User: How does this antibody Fv sit on its target, a HicA family toxin of a type II toxin-antitoxin system from the unclassified Parcubacteria group?

Target: MPRRFKNRRTEEIIAFLLAHGFRRSNTVGDDEIYTKPGWHLVCKVTLNQKSTPIGTMQQIKRCSGYSSREWIGWWKDKGYGE

Starting design: VH: EVQLVESGGGLVQPGGSLRLSCAASGFTVDDYAMHWVRQAPGKGLEWVAYINAEYGYTYYADSVKGRFTISADTSKNTAYLQMNSLRAEDTAVYYCARRSFSAPGEGFAYWGQGTLVTVSS VL: DIQMTQSPSSLSASVGDRVTITCRASQSIDNFLAWYQQKPGKAPKLLIYSASSLQSGVPSRFSGSRSGTDFTLTISSLQPEDFATYYCQQNFFPNRTFGQGTKVEIK

Computed backbone of the complex, before any changes:
Amino acid sequence: MPRRFKNRRTEEIIAFLLAHGFRRSNTVGDDEIYTKPGWHLVCKVTLNQKSTPIGTMQQIKRCSGYSSREWIGWWKDKGYGE
Amino acid sequence: EVQLVESGGGLVQPGGSLRLSCAASGFTVDDYAMHWVRQAPGKGLEWVAYINAEYGYTYYADSVKGRFTISADTSKNTAYLQMNSLRAEDTAVYYCARRSFSAPGEGFAYWGQGTLVTVSS
Amino acid sequence: DIQMTQSPSSLSASVGDRVTITCRASQSIDNFLAWYQQKPGKAPKLLIYSASSLQSGVPSRFSGSRSGTDFTLTISSLQPEDFATYYCQQNFFPNRTFGQGTKVEIK
Repeated sequence: MPRRFKNRRTEEIIAFLLAHGFRRSNTVGDDEIYTKPGWHLVCKVTLNQKSTPIGTMQQIKRCSGYSSREWIGWWKDKGYGE
Repeated sequence: EVQLVESGGGLVQPGGSLRLSCAASGFTVDDYAMHWVRQAPGKGLEWVAYINAEYGYTYYADSVKGRFTISADTSKNTAYLQMNSLRAEDTAVYYCARRSFSAPGEGFAYWGQGTLVTVSS
Repeated sequence: DIQMTQSPSSLSASVGDRVTITCRASQSIDNFLAWYQQKPGKAPKLLIYSASSLQSGVPSRFSGSRSGTDFTLTISSLQPEDFATYYCQQNFFPNRTFGQGTKVEIK
């Protein structure tokens, strides 16, 4: 259920990106920049968010190239909450 | 139950065109990346193309870039491979495949039965 | 332009033998490596993902390992149904390159 997923904490988002081949390439203020070799987009992740805003979550999913279903499934398999 | 069914293969002359279809059921084509993989007779597997239909991202093998176009129609739950300027070396069984649900190391857990494309004079 | 070099191209072995197939990536792909089995006339079947994780329903005699850019598929005790061709595939870069395959023949 979409309402059963809280907005994700920063560390949950970073965990997905690291597991899927992204690596931190830079830090600018409160933002970390994640890149993946051969992939055409970078992912900017704002640190220290207890609840990532929905618009920000959509941008992170888009830059990753993974669908919403794939993000949610991976988090479920890793026990990061439903 | 996840199923993938390819169609549209056949005999075509060099320089010709053909469109393959991959009808999906048990999931929607914008929820998972879709791939085409081909296998020439007696040869190994060759990845051909990728589409993320949710965002419209595509990638192609160098061997087909500029000649092949992958697309998806979410209303028909179908992925397509438009093949133009066909060559004899494009002769192969073409499979569509879908990424695994849970894989950071992404395997193709679901495959269709394949459709044969023969490019011959 | 990543290459996946698989060896050997073919092998013959007896039932009960330990069989090892190797795959080398031309660049780092982390653990983003899958192994497939393909029998004649059939679509490939996923055996191993993430270099060493066993796909559901796959017998435990199959295992995968990684050392840097070298990856290994091991069949601990070859069975008659393991006659097939095996492929590795990298899933790190968008172009999902396959190795050229290893045919395993049972004597």

Reply: Every structure and change in binding described here is predicted, not measured. Numbering is sequential along each chain.

Heavy-chain CDR-H2 covers the target's W39–L41 loop and its K61–S67 stretch. Heavy-chain D31 and R99 form salt bridges with the target's helical R69 and E70, respectively. Light-chain loops meet target A19–G21, R23, P37 and G38.

User: Would you estimate that heavy-chain Y55->S with Y59->I strengthens, weakens or preserves binding?

Reply: Weakens it greatly, by this estimate. In the parent, the best design so far, Y55 rests against target K61 and R62, while Y59 contacts W39 and hydrogen-bonds to H40. Serine is much smaller and isoleucine lacks a hydroxyl, so either could be responsible. The mutant cannot be placed reliably.

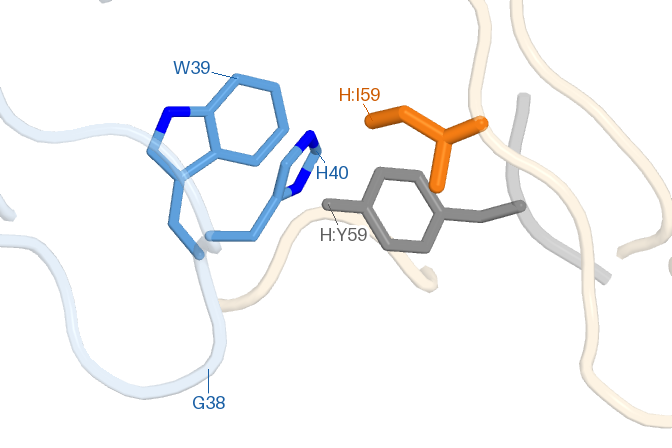
Heavy-chain Y59->I near target G38, W39 and H40, with the old side chain gray, the new one orange and target residues blue. Each close-up shows one of several predicted models, with close polar atoms joined by dashes; only those that persist from model to model count as bonds in the text.

User: Good or bad for binding: heavy-chain Y55->F with Y57->K?

Reply: Very bad, as predicted. Y57 spans target W39–L41, R62 and G65, hydrogen-bonding to the R62 backbone. Lysine may bring unwelcome charge near R62, but the mutant's position is uncertain, and Y55 also loses its hydroxyl.

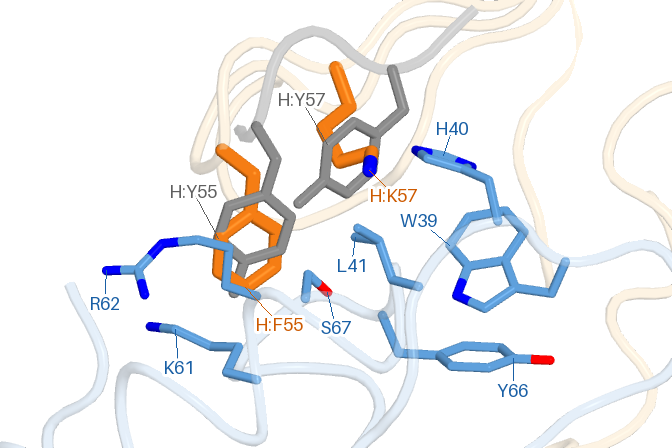
Heavy-chain Y57->K and Y55->F near target W39–L41, K61 and R62.

User: What consequence does heavy-chain E54->D with light-chain F93->V have?

Reply: Predicted binding becomes much weaker. E54 touches target S67, and F93 lies against target P37. Both replacements shorten the side chain and may fall short, though no dependable model confirms this.

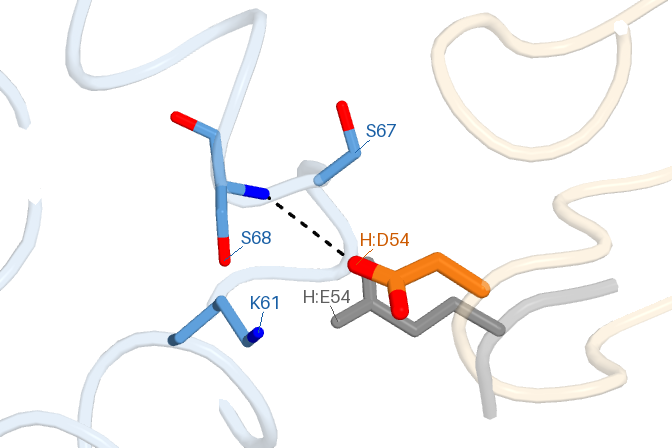
Heavy-chain E54->D near target K61, S67 and S68.

User: What does light-chain F32->Y do to binding?

Reply: It sharply weakens computed binding. This CDR-L1 ring sits against target A19, H20 and G21. The added hydroxyl may crowd that spot or lack a partner, but the mutant's placement is unresolved.

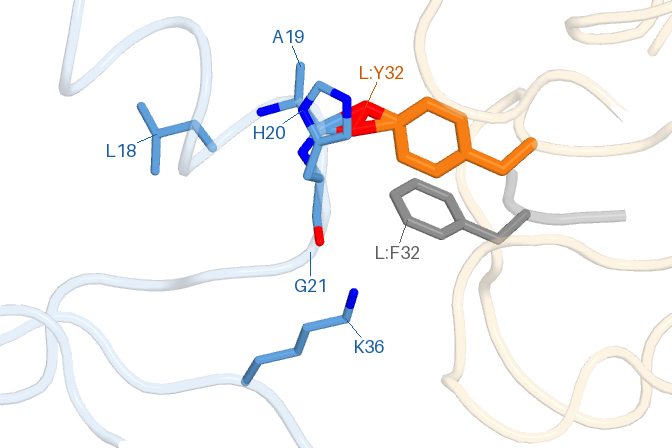
Light-chain F32->Y near target L18–G21 and K36.

User: What is your estimate for heavy-chain Y55->F with Y57->I?

Reply: Much weaker, by this estimate, with no trustworthy arrangement. Isoleucine cannot make Y57's hydrogen bond to the target R62 backbone. Since Y55->F again accompanies the change, their effects remain entangled.

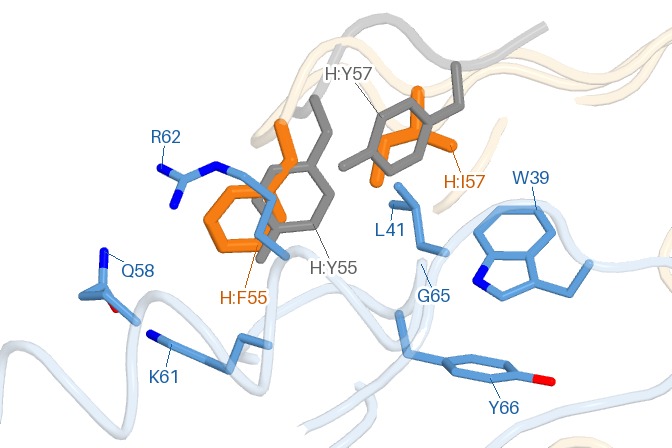
Heavy-chain Y57->I and Y55->F near target W39, L41, K61 and R62.

User: Good or bad: heavy-chain Y57->L with R99->Q?

Reply: Very bad, in the prediction. Leucine gives up Y57's ring and hydroxyl, while glutamine removes the charge that CDR-H3's R99 pairs with target E70. Either loss could explain why no convincing complex emerges.

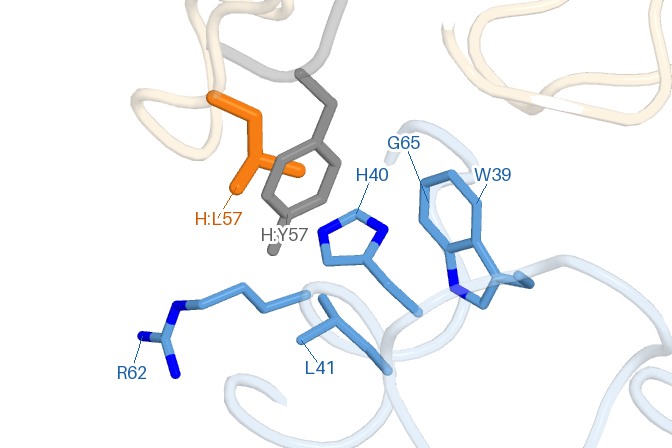
Heavy-chain Y57->L near target W39–L41, R62 and G65.

User: What follows from heavy-chain Y59->V with light-chain D30->Y?

Reply: Expected binding becomes far weaker. Valine cannot reproduce Y59's side-chain hydrogen bonding with target H40, and tyrosine cannot keep D30's salt bridge to R23 on a target strand. Where the mutant sits is unclear.

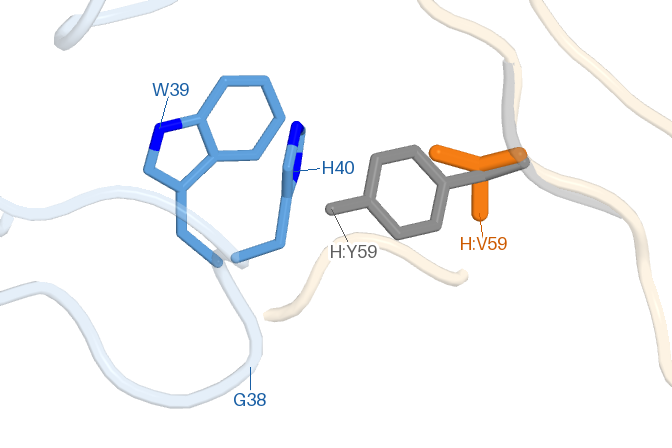
Heavy-chain Y59->V, laid onto the parent's pose, near target G38, W39 and H40.

User: What does heavy-chain N52->K do?

Reply: It strengthens predicted binding. Lysine keeps asparagine's hydrogen bond to the target G65 backbone and also nestles against W39 and G65, while heavy-chain Y55 gains contact with G65. The longer side chain probably fills this space better. This mutant becomes the parent.

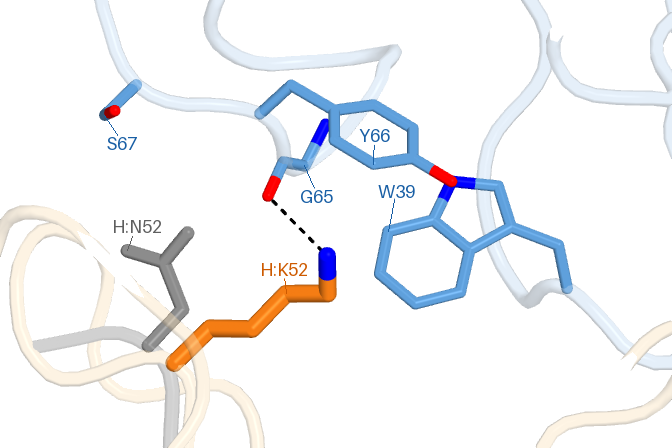
Heavy-chain N52->K near target W39, G65, Y66 and S67.

User: How would you estimate heavy-chain Y55->V with light-chain P94->V?

Reply: It weakens binding greatly, by this estimate. Y55 now covers target K61, R62 and G65 and hydrogen-bonds to the Y66 backbone; P94 meets target G38. Valine may lack the reach at 55 or loosen CDR-L3 at 94, but the mutant has no reliable placement.

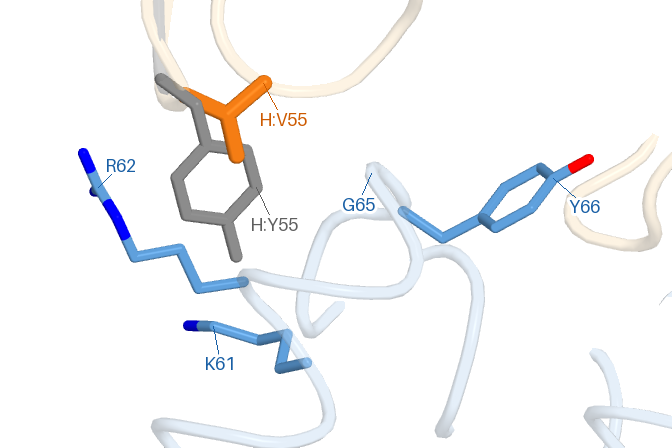
Heavy-chain Y55->V, laid onto the parent's pose, near target K61, R62, G65 and Y66.

User: Good or bad: light-chain F92->S with F93->Y?

Reply: Very bad, as computed. Both rings lie against target P37, and F92 also meets G21. Losing one ring and making the other more polar plausibly spoils this nonpolar contact, though the resulting geometry is uncertain.

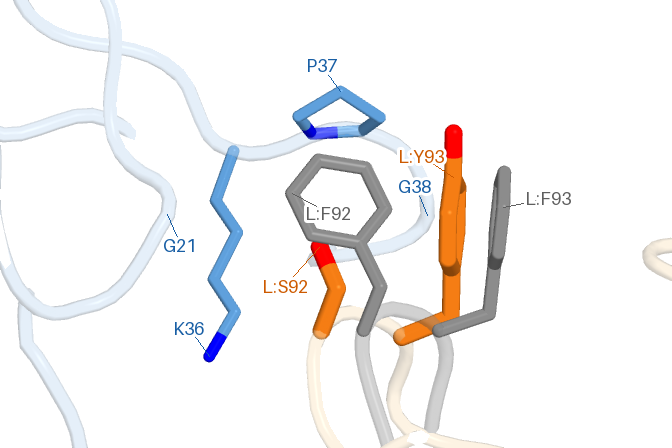
Light-chain F92->S and F93->Y near target G21 and K36–G38.

User: What consequence does heavy-chain K52->R with light-chain F32->L have?

Reply: Predicted binding becomes stronger. Arginine gives up lysine's contact with target W39, keeps the G65 hydrogen bond and adds a salt bridge to E70. Leucine only grazes target A19–G21, where phenylalanine rested on H20 and G21. The salt bridge is a plausible cause, but neither replacement is tested alone. Both carry forward into the new parent.

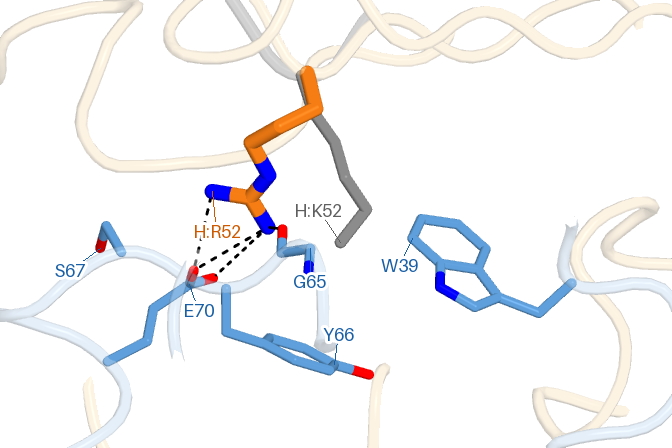
Heavy-chain K52->R near target W39, G65–S67 and E70.

User: What does heavy-chain D30->Y with Y55->A do?

Reply: It severely weakens modelled binding, leaving no credible arrangement. D30 only brushes target S67, whereas alanine removes the ring that covers K61, R62 and G65. That seems the likelier cost, although added bulk at 30 could also matter.

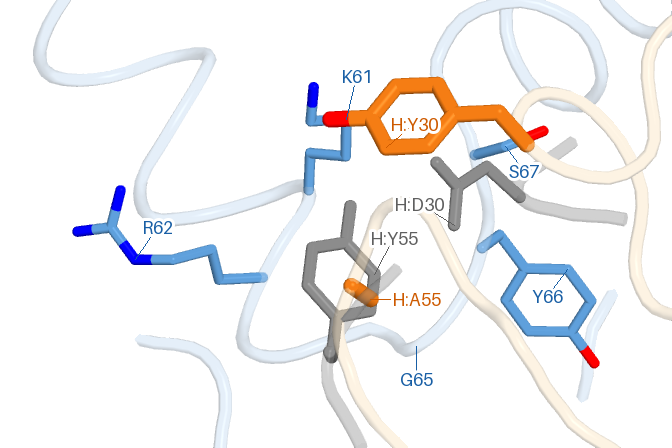
Heavy-chain Y55->A and D30->Y near target K61, R62 and G65–S67.

User: Your estimate for heavy-chain Y32->R with Y50->W?

Reply: Far weaker, by this estimate. Y32 leans on target R69 and E70, and Y50 on target W39. Arginine might repel R69, or tryptophan might crowd W39; with the mutant's position in doubt, both remain guesses.

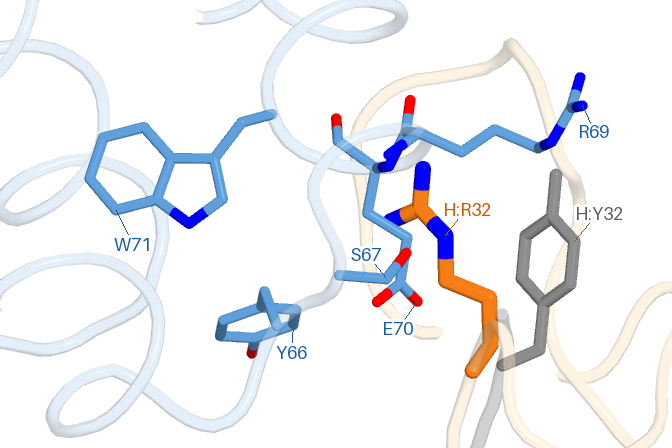
Heavy-chain Y32->R, laid onto the parent's pose, near target Y66, S67 and R69–W71.

User: Good or bad: light-chain L32->V?

Reply: Very bad, according to the prediction. Leucine skims target A19–G21, while valine skims only A19. Heavy-chain Y59 gains a hydrogen bond to the target G38 backbone, but heavy-chain E106 no longer rests against target Y66, nor light-chain F92 against P37. This suggests a shifted interface, though such light contacts at 32 hardly explain the size of the drop.

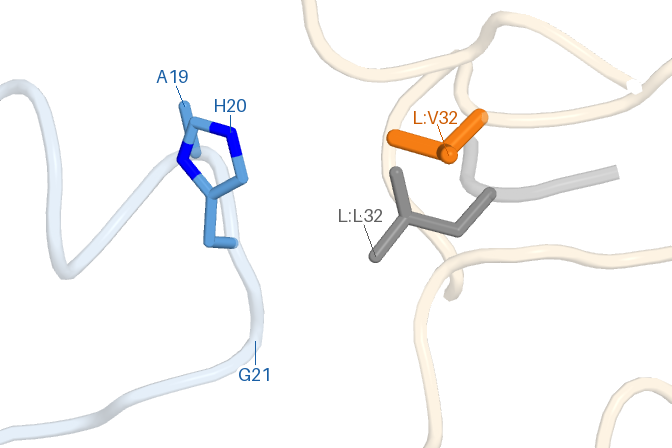
Light-chain L32->V near target A19, H20 and G21.

User: What is the consequence of heavy-chain R99->Y?

Reply: Computed binding becomes much weaker, and the mutant cannot be positioned with confidence. Tyrosine removes R99's salt bridge to target E70. As the only replacement, it suggests that this charge matters even with heavy-chain R52 present, though the ring may also fit poorly.

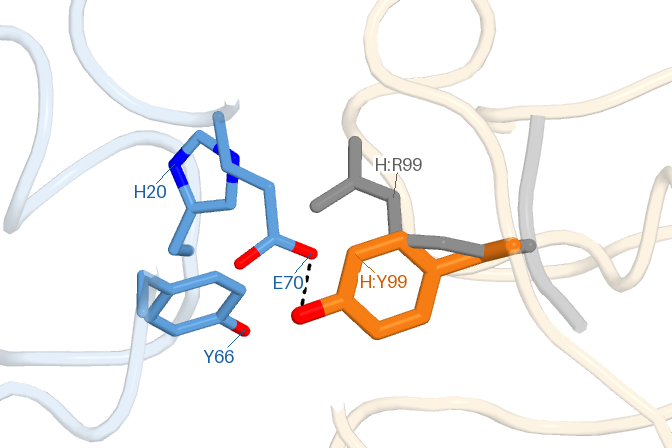
Heavy-chain R99->Y near target H20, Y66 and E70.

User: What does heavy-chain Y57->F with F101->R do?

Reply: It greatly weakens expected binding. Phenylalanine lacks the hydroxyl for Y57's bond to the target R62 backbone, and arginine puts a positive charge where F101 lies against target R69. No dependable model separates these possibilities.

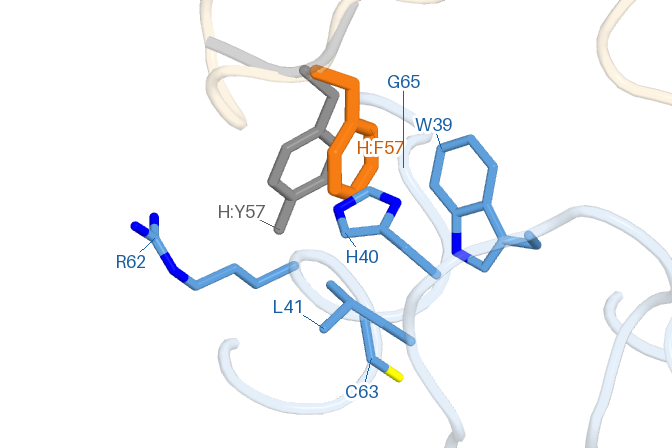
Heavy-chain Y57->F, laid onto the parent's pose, near target W39–L41, R62 and G65.

User: How would you estimate light-chain P94->F?

Reply: Much weaker, by this estimate. Proline meets target G38 and W39. Phenylalanine keeps W39, loses G38 and reaches K36 and Y66, while heavy-chain E106 no longer lies against Y66. The larger ring may disturb its neighbors or the loop's shape.

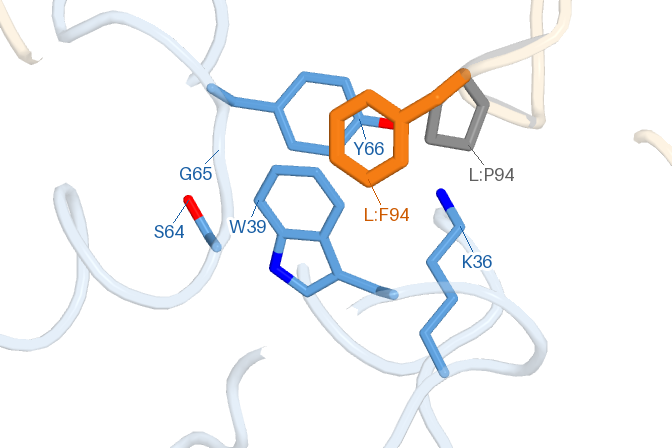
Light-chain P94->F, with the parent laid onto the mutant's pose, near target K36, W39 and S64–Y66.

User: Which design is best overall?

Reply: The one carrying heavy-chain N52->R, reached through lysine, and light-chain F32->L. Its predicted binding is far better than the starting design's, with moderate confidence in the interface.

Final design: VH: EVQLVESGGGLVQPGGSLRLSCAASGFTVDDYAMHWVRQAPGKGLEWVAYIRAEYGYTYYADSVKGRFTISADTSKNTAYLQMNSLRAEDTAVYYCARRSFSAPGEGFAYWGQGTLVTVSS VL: DIQMTQSPSSLSASVGDRVTITCRASQSIDNLLAWYQQKPGKAPKLLIYSASSLQSGVPSRFSGSRSGTDFTLTISSLQPEDFATYYCQQNFFPNRTFGQGTKVEIK

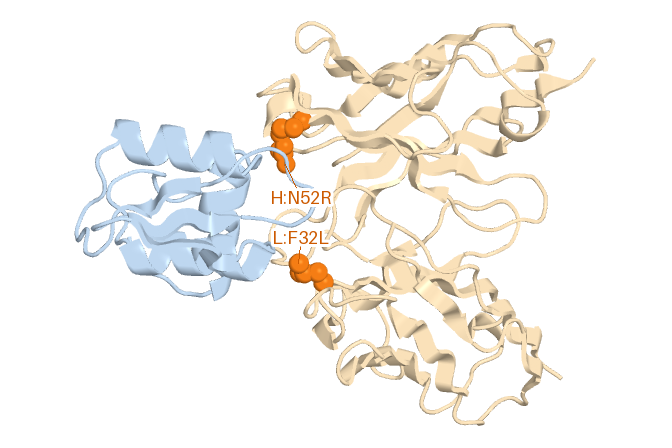
The final complex, with the target pale blue, the binder pale orange and side chains that differ from the start as orange spheres.

User: What does this target want from a binder?

Reply: The predictions favor a long, positive side chain at heavy-chain 52 that hydrogen-bonds to the target G65 backbone. Arginine there also reaches target E70, alongside heavy-chain R99. They favor keeping heavy-chain Y55, Y57 and Y59, whose rings and hydrogen bonds engage target W39–L41 and K61–Y66, although these are only ever changed in paired replacements.

The best design also keeps acidic heavy-chain D31, heavy-chain E54 and light-chain D30 opposite target R69, K61 and R23, respectively. Heavy-chain Y32 and F101 rest against R69, and light-chain F92 and F93 against P37.

On the light chain, the predictions favor compact proline at 94 and leucine or phenylalanine at 32. They disfavor tyrosine or valine at light-chain 32, phenylalanine at light-chain 94, and giving up the arginine at heavy-chain 99.